User: A glutamate on a carrier domain-containing protein from Pseudomonadota sits where all three heavy-chain binding loops of an antibody Fv meet. How is that site held?

Target: MGDTEISLATLWAELLNVDRVGRHDHFFELGGHSLLAVSLIGRLRQEGIDANVKALFEQPTLWEYAEITERMEMVL

Starting Fv: VH: QVQLQETGGGLVQPGASMKLSCKASGFSIGERMLYWVRQRPGQGLEWVAWISSKYSGTDYNDKVKGRATITRDTSSNTAYLQMSSLTSEDTAVYYCARGPGMLKYWGQGTTVTVSS VL: DIVLTQTPLTLPVSPGQRATISCRASQSLLIEDLYMLQWYQQKPGQPPKLLVYWADELASGVPARFSGSGSGTDFTLTIHPVEPEDFATYFCQQSLNSGPTFGGGTKLEIK

Structure prediction before any mutation:
């Protein structure tokens, strides 16, 4: 699990109110919803990551979204 | 093939408790988010509760908070809705449905009638 | 709670005609470029069946005569042409927050 994946796992666990998030866990199956996804994006944008919610709907597992987030970091 | 089947409905007296079951097939109930949705006589659908995948997070409609509990048993692949202090306002068809968000898979429903 | 108001309550139409059913939300359902609004069909004695998600995306296996549209707070489901099997009750539903809410329903009846 890469550094981006670990950081996202920590943030997802906080937002979803769970002890941990595994790399194959699905944001919305763990109880996420659209407004919570907006909160996630807001937290990521505070860290300089230009993320979006649509990408989370399309690639909702931790490892998939971490891969997208890594690409968005490179753009910045 | 994904299927959901509710059981446990029937006639109950006001103030009593009930426990409804939702047997799943075609998927593991521990890996998917599951909802209870009820339909009172008339036209309205009303969300009751959900249970999240894996870690069993839950949330409840305010109308049932404090008297409803959603659980699951992965060994029997069955989810449960337990409610206490039933009133005539709880008379409805109770469905289980698979989320998240949009509800593509529904059971056939089980009818609960609360009468004095 | 997000309130969804459907109109009309009852819609009489003849087979072959166009039916238009409206759903108004008490707040915007927009998340970026997606609207968190679904449509369901329900026939007597049956559970709801998903027809449309995210306002305008047709669920798998749903005939092309169904379409959804709308923006912000105002959404429509259109059936054209209406077929005999389409006489049923239709519900909108929002998926913006943790607790989904449903519209009160529109009963499509044969004229």
């Amino acid at each position: 699990m890469g550094d981006t994946e670990i950081s996202l796992a920590t943030l997802w666990a906080e937002l979803l109110n769970v002890d941990r998030v595994g790399r194959h866990d699905h944001f919305f199956e763990l109880g996420g919803h659209s407004l919570l996804a907006v909160s996630l994006i807001g937290r990521l944008r505070q860290e300089g990551i230009d993320a979006n919610v649509k990408a989370l709907f399309e690639q909702p597992t931790l490892w998939e979204y971490a891969e997208i987030t890594e690409r968005m970091e490179m753009v910045l | 093939q994904v299927q959901l089947q509710e059981t446990g409905g029937g006639l109950v007296q006001p103030g009593a408790s009930m426990k409804l079951s939702c047997k799943a097939s075609g998927f593991s109930i521990g890996e998917r988010m599951l909802y209870w949705v009820r339909q009172r006589p008339g036209q309205g659908l009303e969300w009751v509760a959900w249970i999240s995948s894996k870690y069993s997070g839950t949330d409840y409609n305010d109308k049932v908070k404090g008297r409803a509990t959603i659980t699951r048993d992965t060994s029997s692949n069955t989810a449960y809705l337990q409610m206490s202090s039933l009133t005539s306002e709880d008379t409805a068809v109770y469905y289980c449905a698979r989320g998240p968000g949009m509800l593509k898979y529904w059971g056939q429903g089980t009818t609960v009638t609360v009468s004095s | 709670d997000i309130v969804l108001t459907q109109t009309p309550l009852t819609l009489p139409v003849s087979p072959g005609q166009r039916a238009t059913i409206s759903c108004r939300a008490s707040q915007s359902l927009l998340i970026e470029d997606l609207y968190m609004l679904q449509w369901y069909q329900q026939k007597p004695g049956q559970p709801p069946k998903l027809l449309v998600y995210w306002a305008d995306e047709l669920a798998s296996g749903v005939p092309a005569r169904f379409s959804g549209s709308g923006s912000g707070t105002d959404f429509t489901l259109t059936i054209h042409p209406v077929e005999p099997e389409d006489f049923a009750t239709y519900f909108c539903q929002q998926s913006l927050n943790s607790g989904p809410t449903f519209g009160g329903g529109t009963k499509l009846e044969i004229k």

Reply: The heavy chain surrounds that residue, target Glu29, while the light chain covers target Ser34, Leu35 and Phe57. Numbering is sequential along each chain. Every structure, and every verdict on binding, is computed rather than measured.

User: Heavy Arg32 forms a salt bridge with target Glu29, and heavy Ser52 touches target Leu30. With heavy p.Arg32Tyr and p.Ser52Ile, would the binder hold on more firmly?

Reply: No, less firmly, the prediction says. Both new residues touch the same partners, but the salt bridge goes, as does heavy Tyr55's hydrogen bond to target Asp25. Neither swap can be blamed individually.

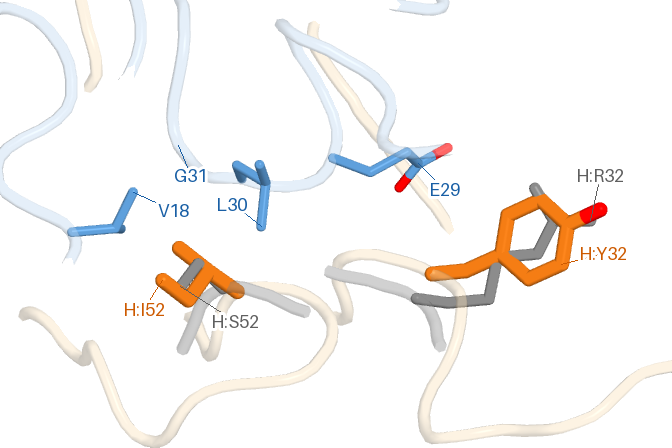
Heavy p.Arg32Tyr and p.Ser52Ile, with old side chains gray, new ones orange, and target Val18, Glu29, Leu30 and Gly31 blue. Here and below, any dashes link polar atoms that lie close in one sampled model; the text follows the consensus of the predictions, so the two can differ.

User: Predict the consequence of heavy p.Ser52Thr alone, at that contact with target Leu30.

Reply: Probably no change in engagement, so the start remains the incumbent. Threonine still rests against Leu30, and its extra methyl seems to add little.

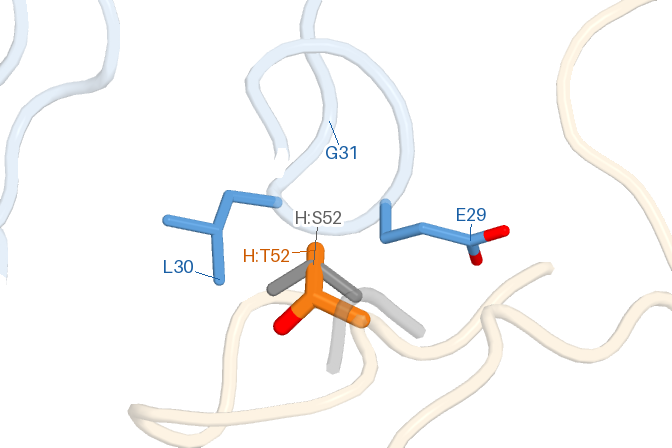
Heavy p.Ser52Thr beside target Glu29, Leu30 and Gly31.

User: Heavy Ser53 hydrogen-bonds to target Glu29's backbone. Heavy Tyr55 lies against target Val18, Arg20 and Leu30, bonding to Asp25 and Arg20's backbone. With heavy p.Ser53Leu and p.Tyr55Asp, is binding tightened or loosened?

Reply: Greatly loosened, as modelled. Leucine keeps only the backbone-to-backbone bond of serine's two. Aspartate loses the ring's contacts and sits near target Asp19, where like charges may repel.

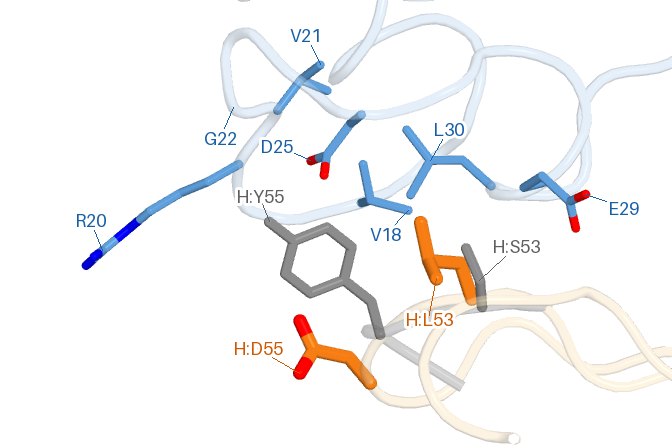
Heavy p.Ser53Leu and p.Tyr55Asp among target Val18, Arg20, Asp25, Glu29 and Leu30.

User: Light Ser95 bonds through its backbone to target Ser34. Does light p.Ser95Ile push affinity up or down?

Reply: Neither direction, by prediction. The bond persists, presumably because it needs no particular side chain.

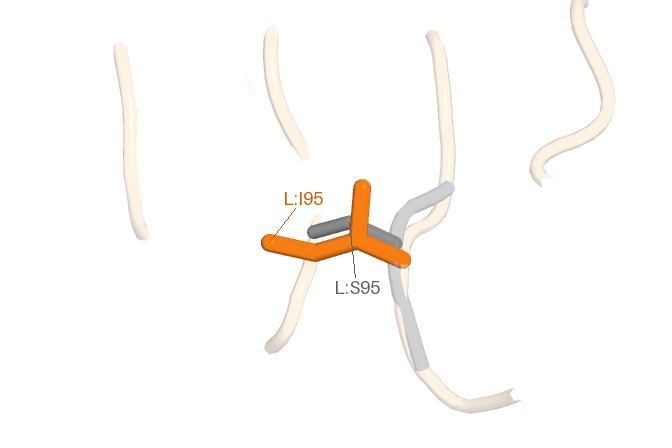
Light p.Ser95Ile, with no target residue close enough to draw.

User: Light Leu96 touches target Leu35 and makes backbone bonds with it and Ser34; light Ser98 grazes target His33. Do light p.Leu96Tyr and p.Ser98Leu make a better or worse binder?

Reply: A far worse one is predicted. No reliable bound arrangement emerges, so contacts cannot say why.

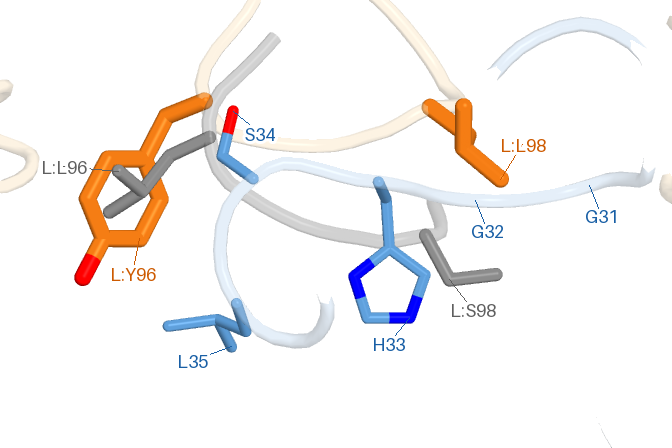
Light p.Leu96Tyr and p.Ser98Leu near target His33, Ser34 and Leu35.

User: Heavy Pro100 rests on target Phe28 and Glu29, the latter paired with heavy Arg32. Would heavy p.Arg32Tyr with p.Pro100Gln grip more firmly?

Reply: No, the computed grip is about as before. Tyrosine touches Glu29 and glutamine touches Phe28. The salt bridge appears dispensable, at least in this variant.

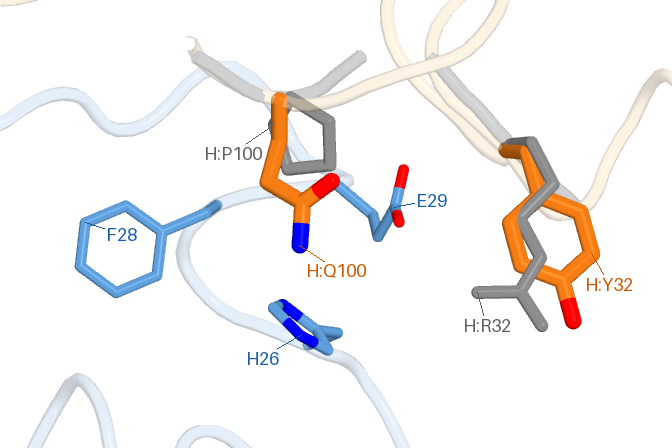
Heavy p.Arg32Tyr and p.Pro100Gln with target His26, Phe28 and Glu29.

User: Light Glu32 touches target Asn52 and Val53 and bonds to the backbones of Val53 and Lys54. Predict engagement after light p.Glu32Leu, plus light p.Leu96Phe beside target Leu35.

Reply: Probably much weaker, with no dependable placement on the target. Leucine cannot make glutamate's hydrogen bonds, and phenylalanine may be too bulky; either could be responsible.

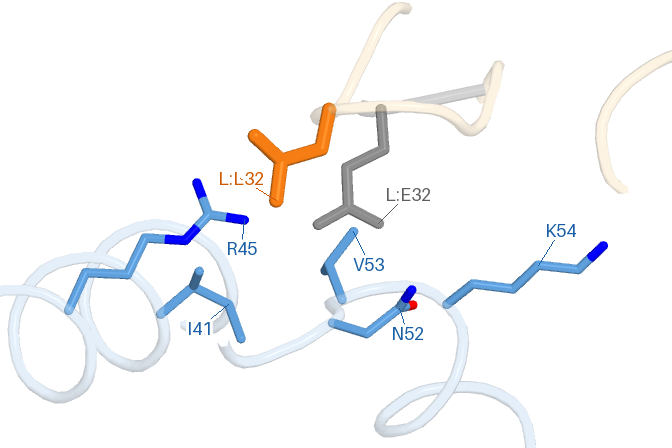
Light p.Glu32Leu near target Arg45, Asn52, Val53 and Lys54.

User: With heavy p.Ser53Pro and light p.Leu96Phe, where the old residues bond to the backbone at target Glu29 and at Ser34 and Leu35, is binding tightened or loosened?

Reply: Sharply loosened, by the look of the prediction, and the docking is uncertain. Proline lacks an amide hydrogen, which could break the pairing with Glu29. Aromatics at light 96 also look suspect, though none comes alone.

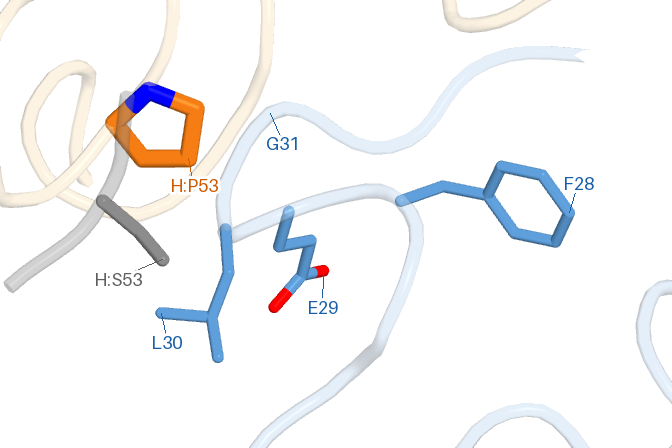
Heavy p.Ser53Pro beside target Phe28, Glu29, Leu30 and Gly31.

User: In your opinion, does heavy p.Ser53Leu alone, against target Glu29, move affinity up or down?

Reply: Predicted affinity goes far down, leaving no trustworthy complex. This swap is enough to do the damage, which suggests little room beside the target's backbone.

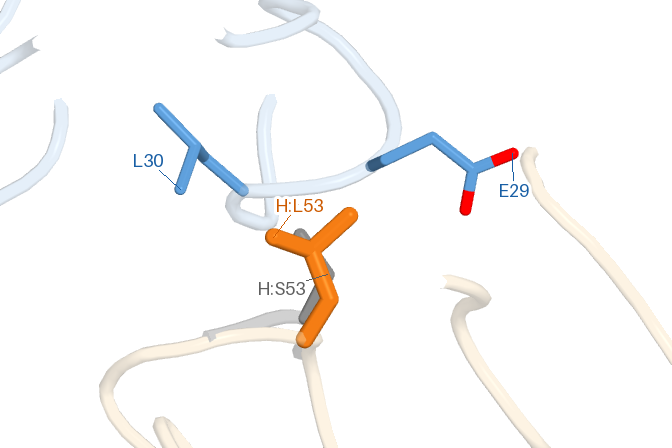
Heavy p.Ser53Leu with target Glu29 and Leu30.

User: Heavy Met33 touches target Glu29 and Gly31, and its backbone bonds to Glu29. Is the binder better or worse with heavy p.Met33Arg?

Reply: Much worse, computationally, and without a settled binding mode. Despite the nearby glutamate, a long charged side chain may not fit where methionine tucks in.

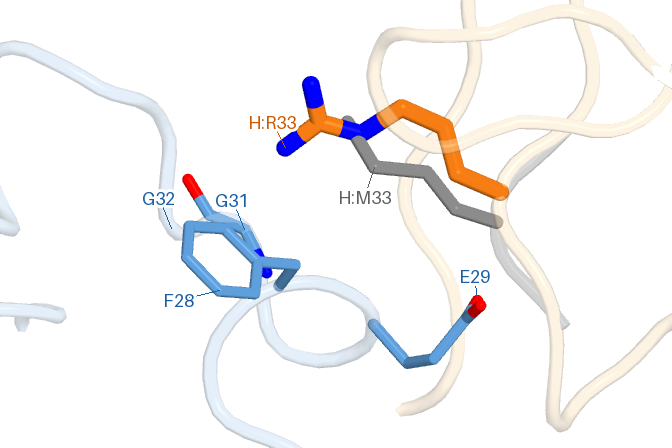
Heavy p.Met33Arg near target Phe28, Glu29, Gly31 and Gly32.

User: Heavy Gly99 just brushes target Glu29, while heavy Pro100 meets it and Phe28. Would heavy p.Gly99Tyr and p.Pro100His give a firmer hold?

Reply: No, a less firm one is expected. Tyrosine reaches Phe28 and histidine bonds to target His26 and Glu29, but hydrogen bonds to target Asp25 and Lys54 disappear. The added bulk may shift the whole Fv.

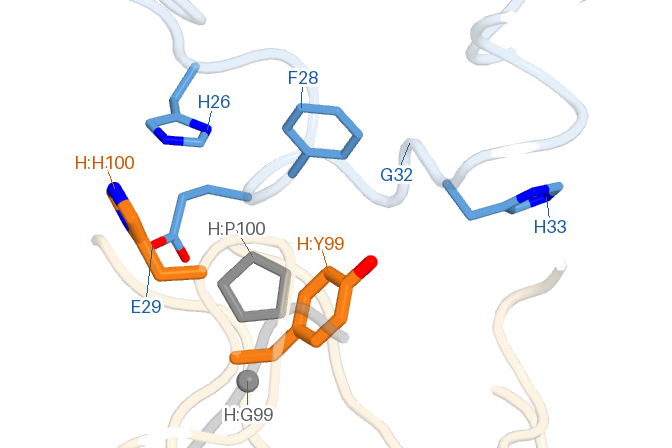
Heavy p.Gly99Tyr and p.Pro100His facing target His26, Phe28 and Glu29.

User: Heavy Trp50 lies against target Gly31. Predict the consequence of heavy p.Trp50Val.

Reply: Probably unchanged engagement. Valine makes no lasting target contact, so the ring seems to contribute little.

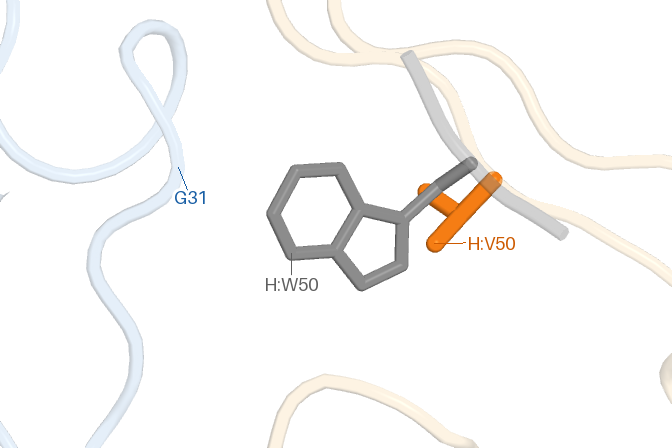
Heavy p.Trp50Val with target Gly31.

User: Light Ser98 only skims target His33. With light p.Ser98Asn, is binding tightened or loosened?

Reply: Tightened, as modelled, and this variant becomes the incumbent. Asparagine bonds to target Gly31's backbone and settles against His33, which light Asn97 now touches too. Its amide probably spans a gap that serine cannot.

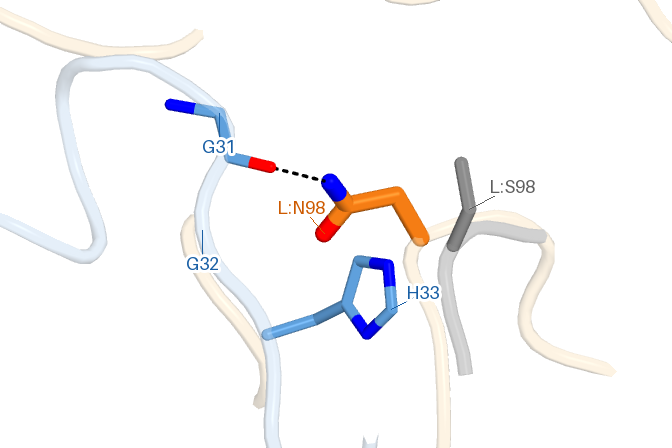
Light p.Ser98Asn beside target Gly31, Gly32 and His33.

User: In this incumbent, heavy Tyr55 covers target Val18, Arg20 and Leu30 and bonds to Arg20's backbone. Does heavy p.Tyr55Leu send affinity up or down?

Reply: Down, by prediction. Leucine keeps none of those contacts, suggesting that hydrophobicity cannot replace tyrosine's reach and hydrogen bonding.

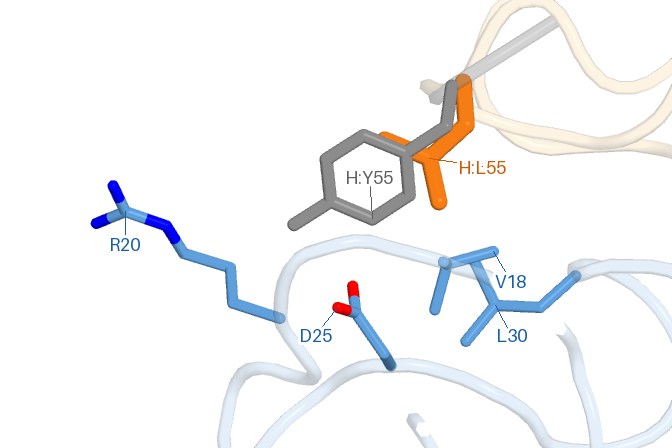
Heavy p.Tyr55Leu among target Val18, Arg20, Asp25 and Leu30.

User: Light Trp54 leans on target Phe57. Assess whether light p.Trp54Ile makes a better or worse binder.

Reply: A far worse binder is predicted, with no credible bound structure. A short branched side chain probably cannot replace the broad contact between rings.

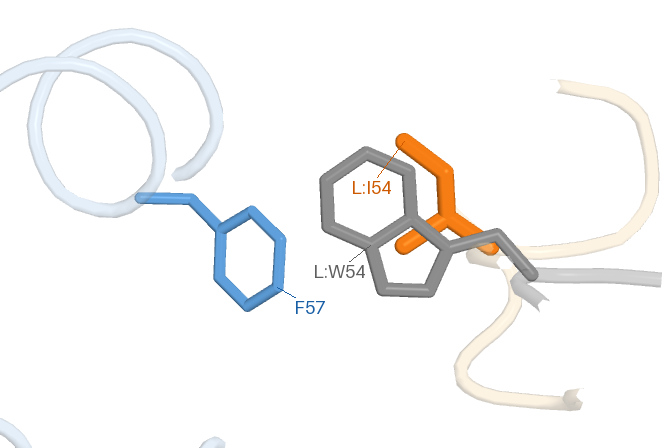
Light p.Trp54Ile with target Phe57.

User: Heavy Lys54 forms a salt bridge with target Asp25, and light Leu96 holds target Leu35. Would heavy p.Lys54Asp with light p.Leu96Met bind more firmly?

Reply: No, less firmly, as computed. Methionine preserves leucine's contacts, whereas aspartate loses touch with the target and heavy Tyr55 leaves target Val18. Reversing the charge opposite Asp25 is the likelier cause, though it is not isolated.

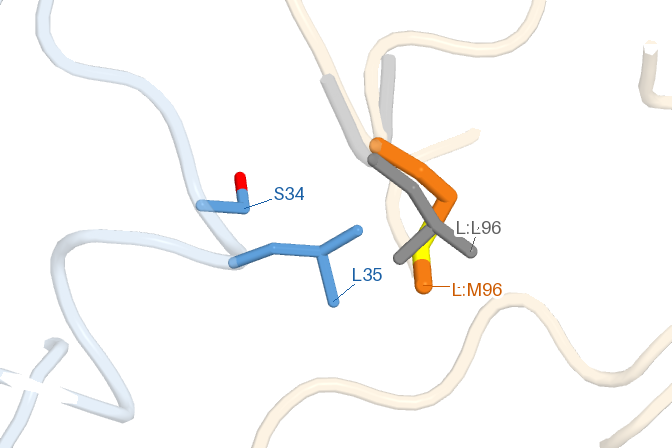
Light p.Leu96Met beside target Ser34 and Leu35.

User: Heavy Ser53 bonds twice to target Glu29's backbone, and heavy Gly57 has no stable target contact. Predict engagement with heavy p.Ser53Ala and p.Gly57Lys.

Reply: Probably stronger, making this the incumbent. Alanine gives up the hydroxyl's bond but keeps the backbone pairing and packing. Lysine bonds to target Asn17's backbone and lies along Asn17 and Val18. That extra reach plausibly helps, but the swaps' effects cannot be separated.

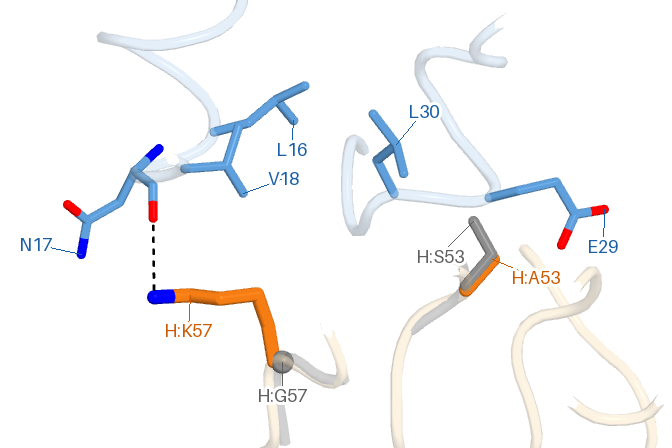
Heavy p.Ser53Ala and p.Gly57Lys with target Asn17, Val18, Glu29 and Leu30.

User: Which design is best overall?

Reply: The one carrying light p.Ser98Asn with heavy p.Ser53Ala and p.Gly57Lys. It is predicted to bind far better than the start, with a confidently modelled interface.

Final Fv: VH: QVQLQETGGGLVQPGASMKLSCKASGFSIGERMLYWVRQRPGQGLEWVAWISAKYSKTDYNDKVKGRATITRDTSSNTAYLQMSSLTSEDTAVYYCARGPGMLKYWGQGTTVTVSS VL: DIVLTQTPLTLPVSPGQRATISCRASQSLLIEDLYMLQWYQQKPGQPPKLLVYWADELASGVPARFSGSGSGTDFTLTIHPVEPEDFATYFCQQSLNNGPTFGGGTKLEIK

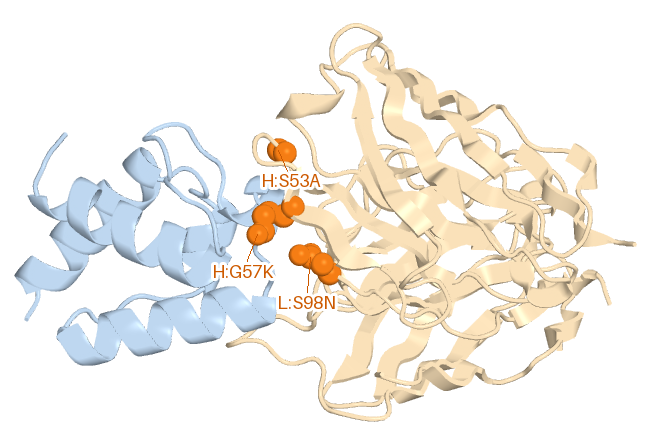
The final complex, target pale blue and binder pale orange, with side chains that differ from the start as orange spheres.

User: What does this target want from a binder?

Reply: The predictions favor hydrogen bonds to its exposed backbone. On the heavy chain, they favor a small residue at 53 and methionine at 33 beside target Glu29, and tyrosine at 55 over target Val18, Arg20 and Leu30. Paired swaps also point to lysines at heavy 54 and 57, facing target Asp25 and Asn17.

On the light chain, they favor tryptophan at 54 against target Phe57 and asparagine at 98 by target Gly31 and His33. Less certainly, they support keeping light Glu32 and Leu96.

They argue against leucine at heavy 53 or 55, arginine at heavy 33 and isoleucine at light 54. On paired evidence only, they also discourage proline at heavy 53, acids at heavy 54 or 55, rings at both heavy 99 and 100, and aromatics at light 96.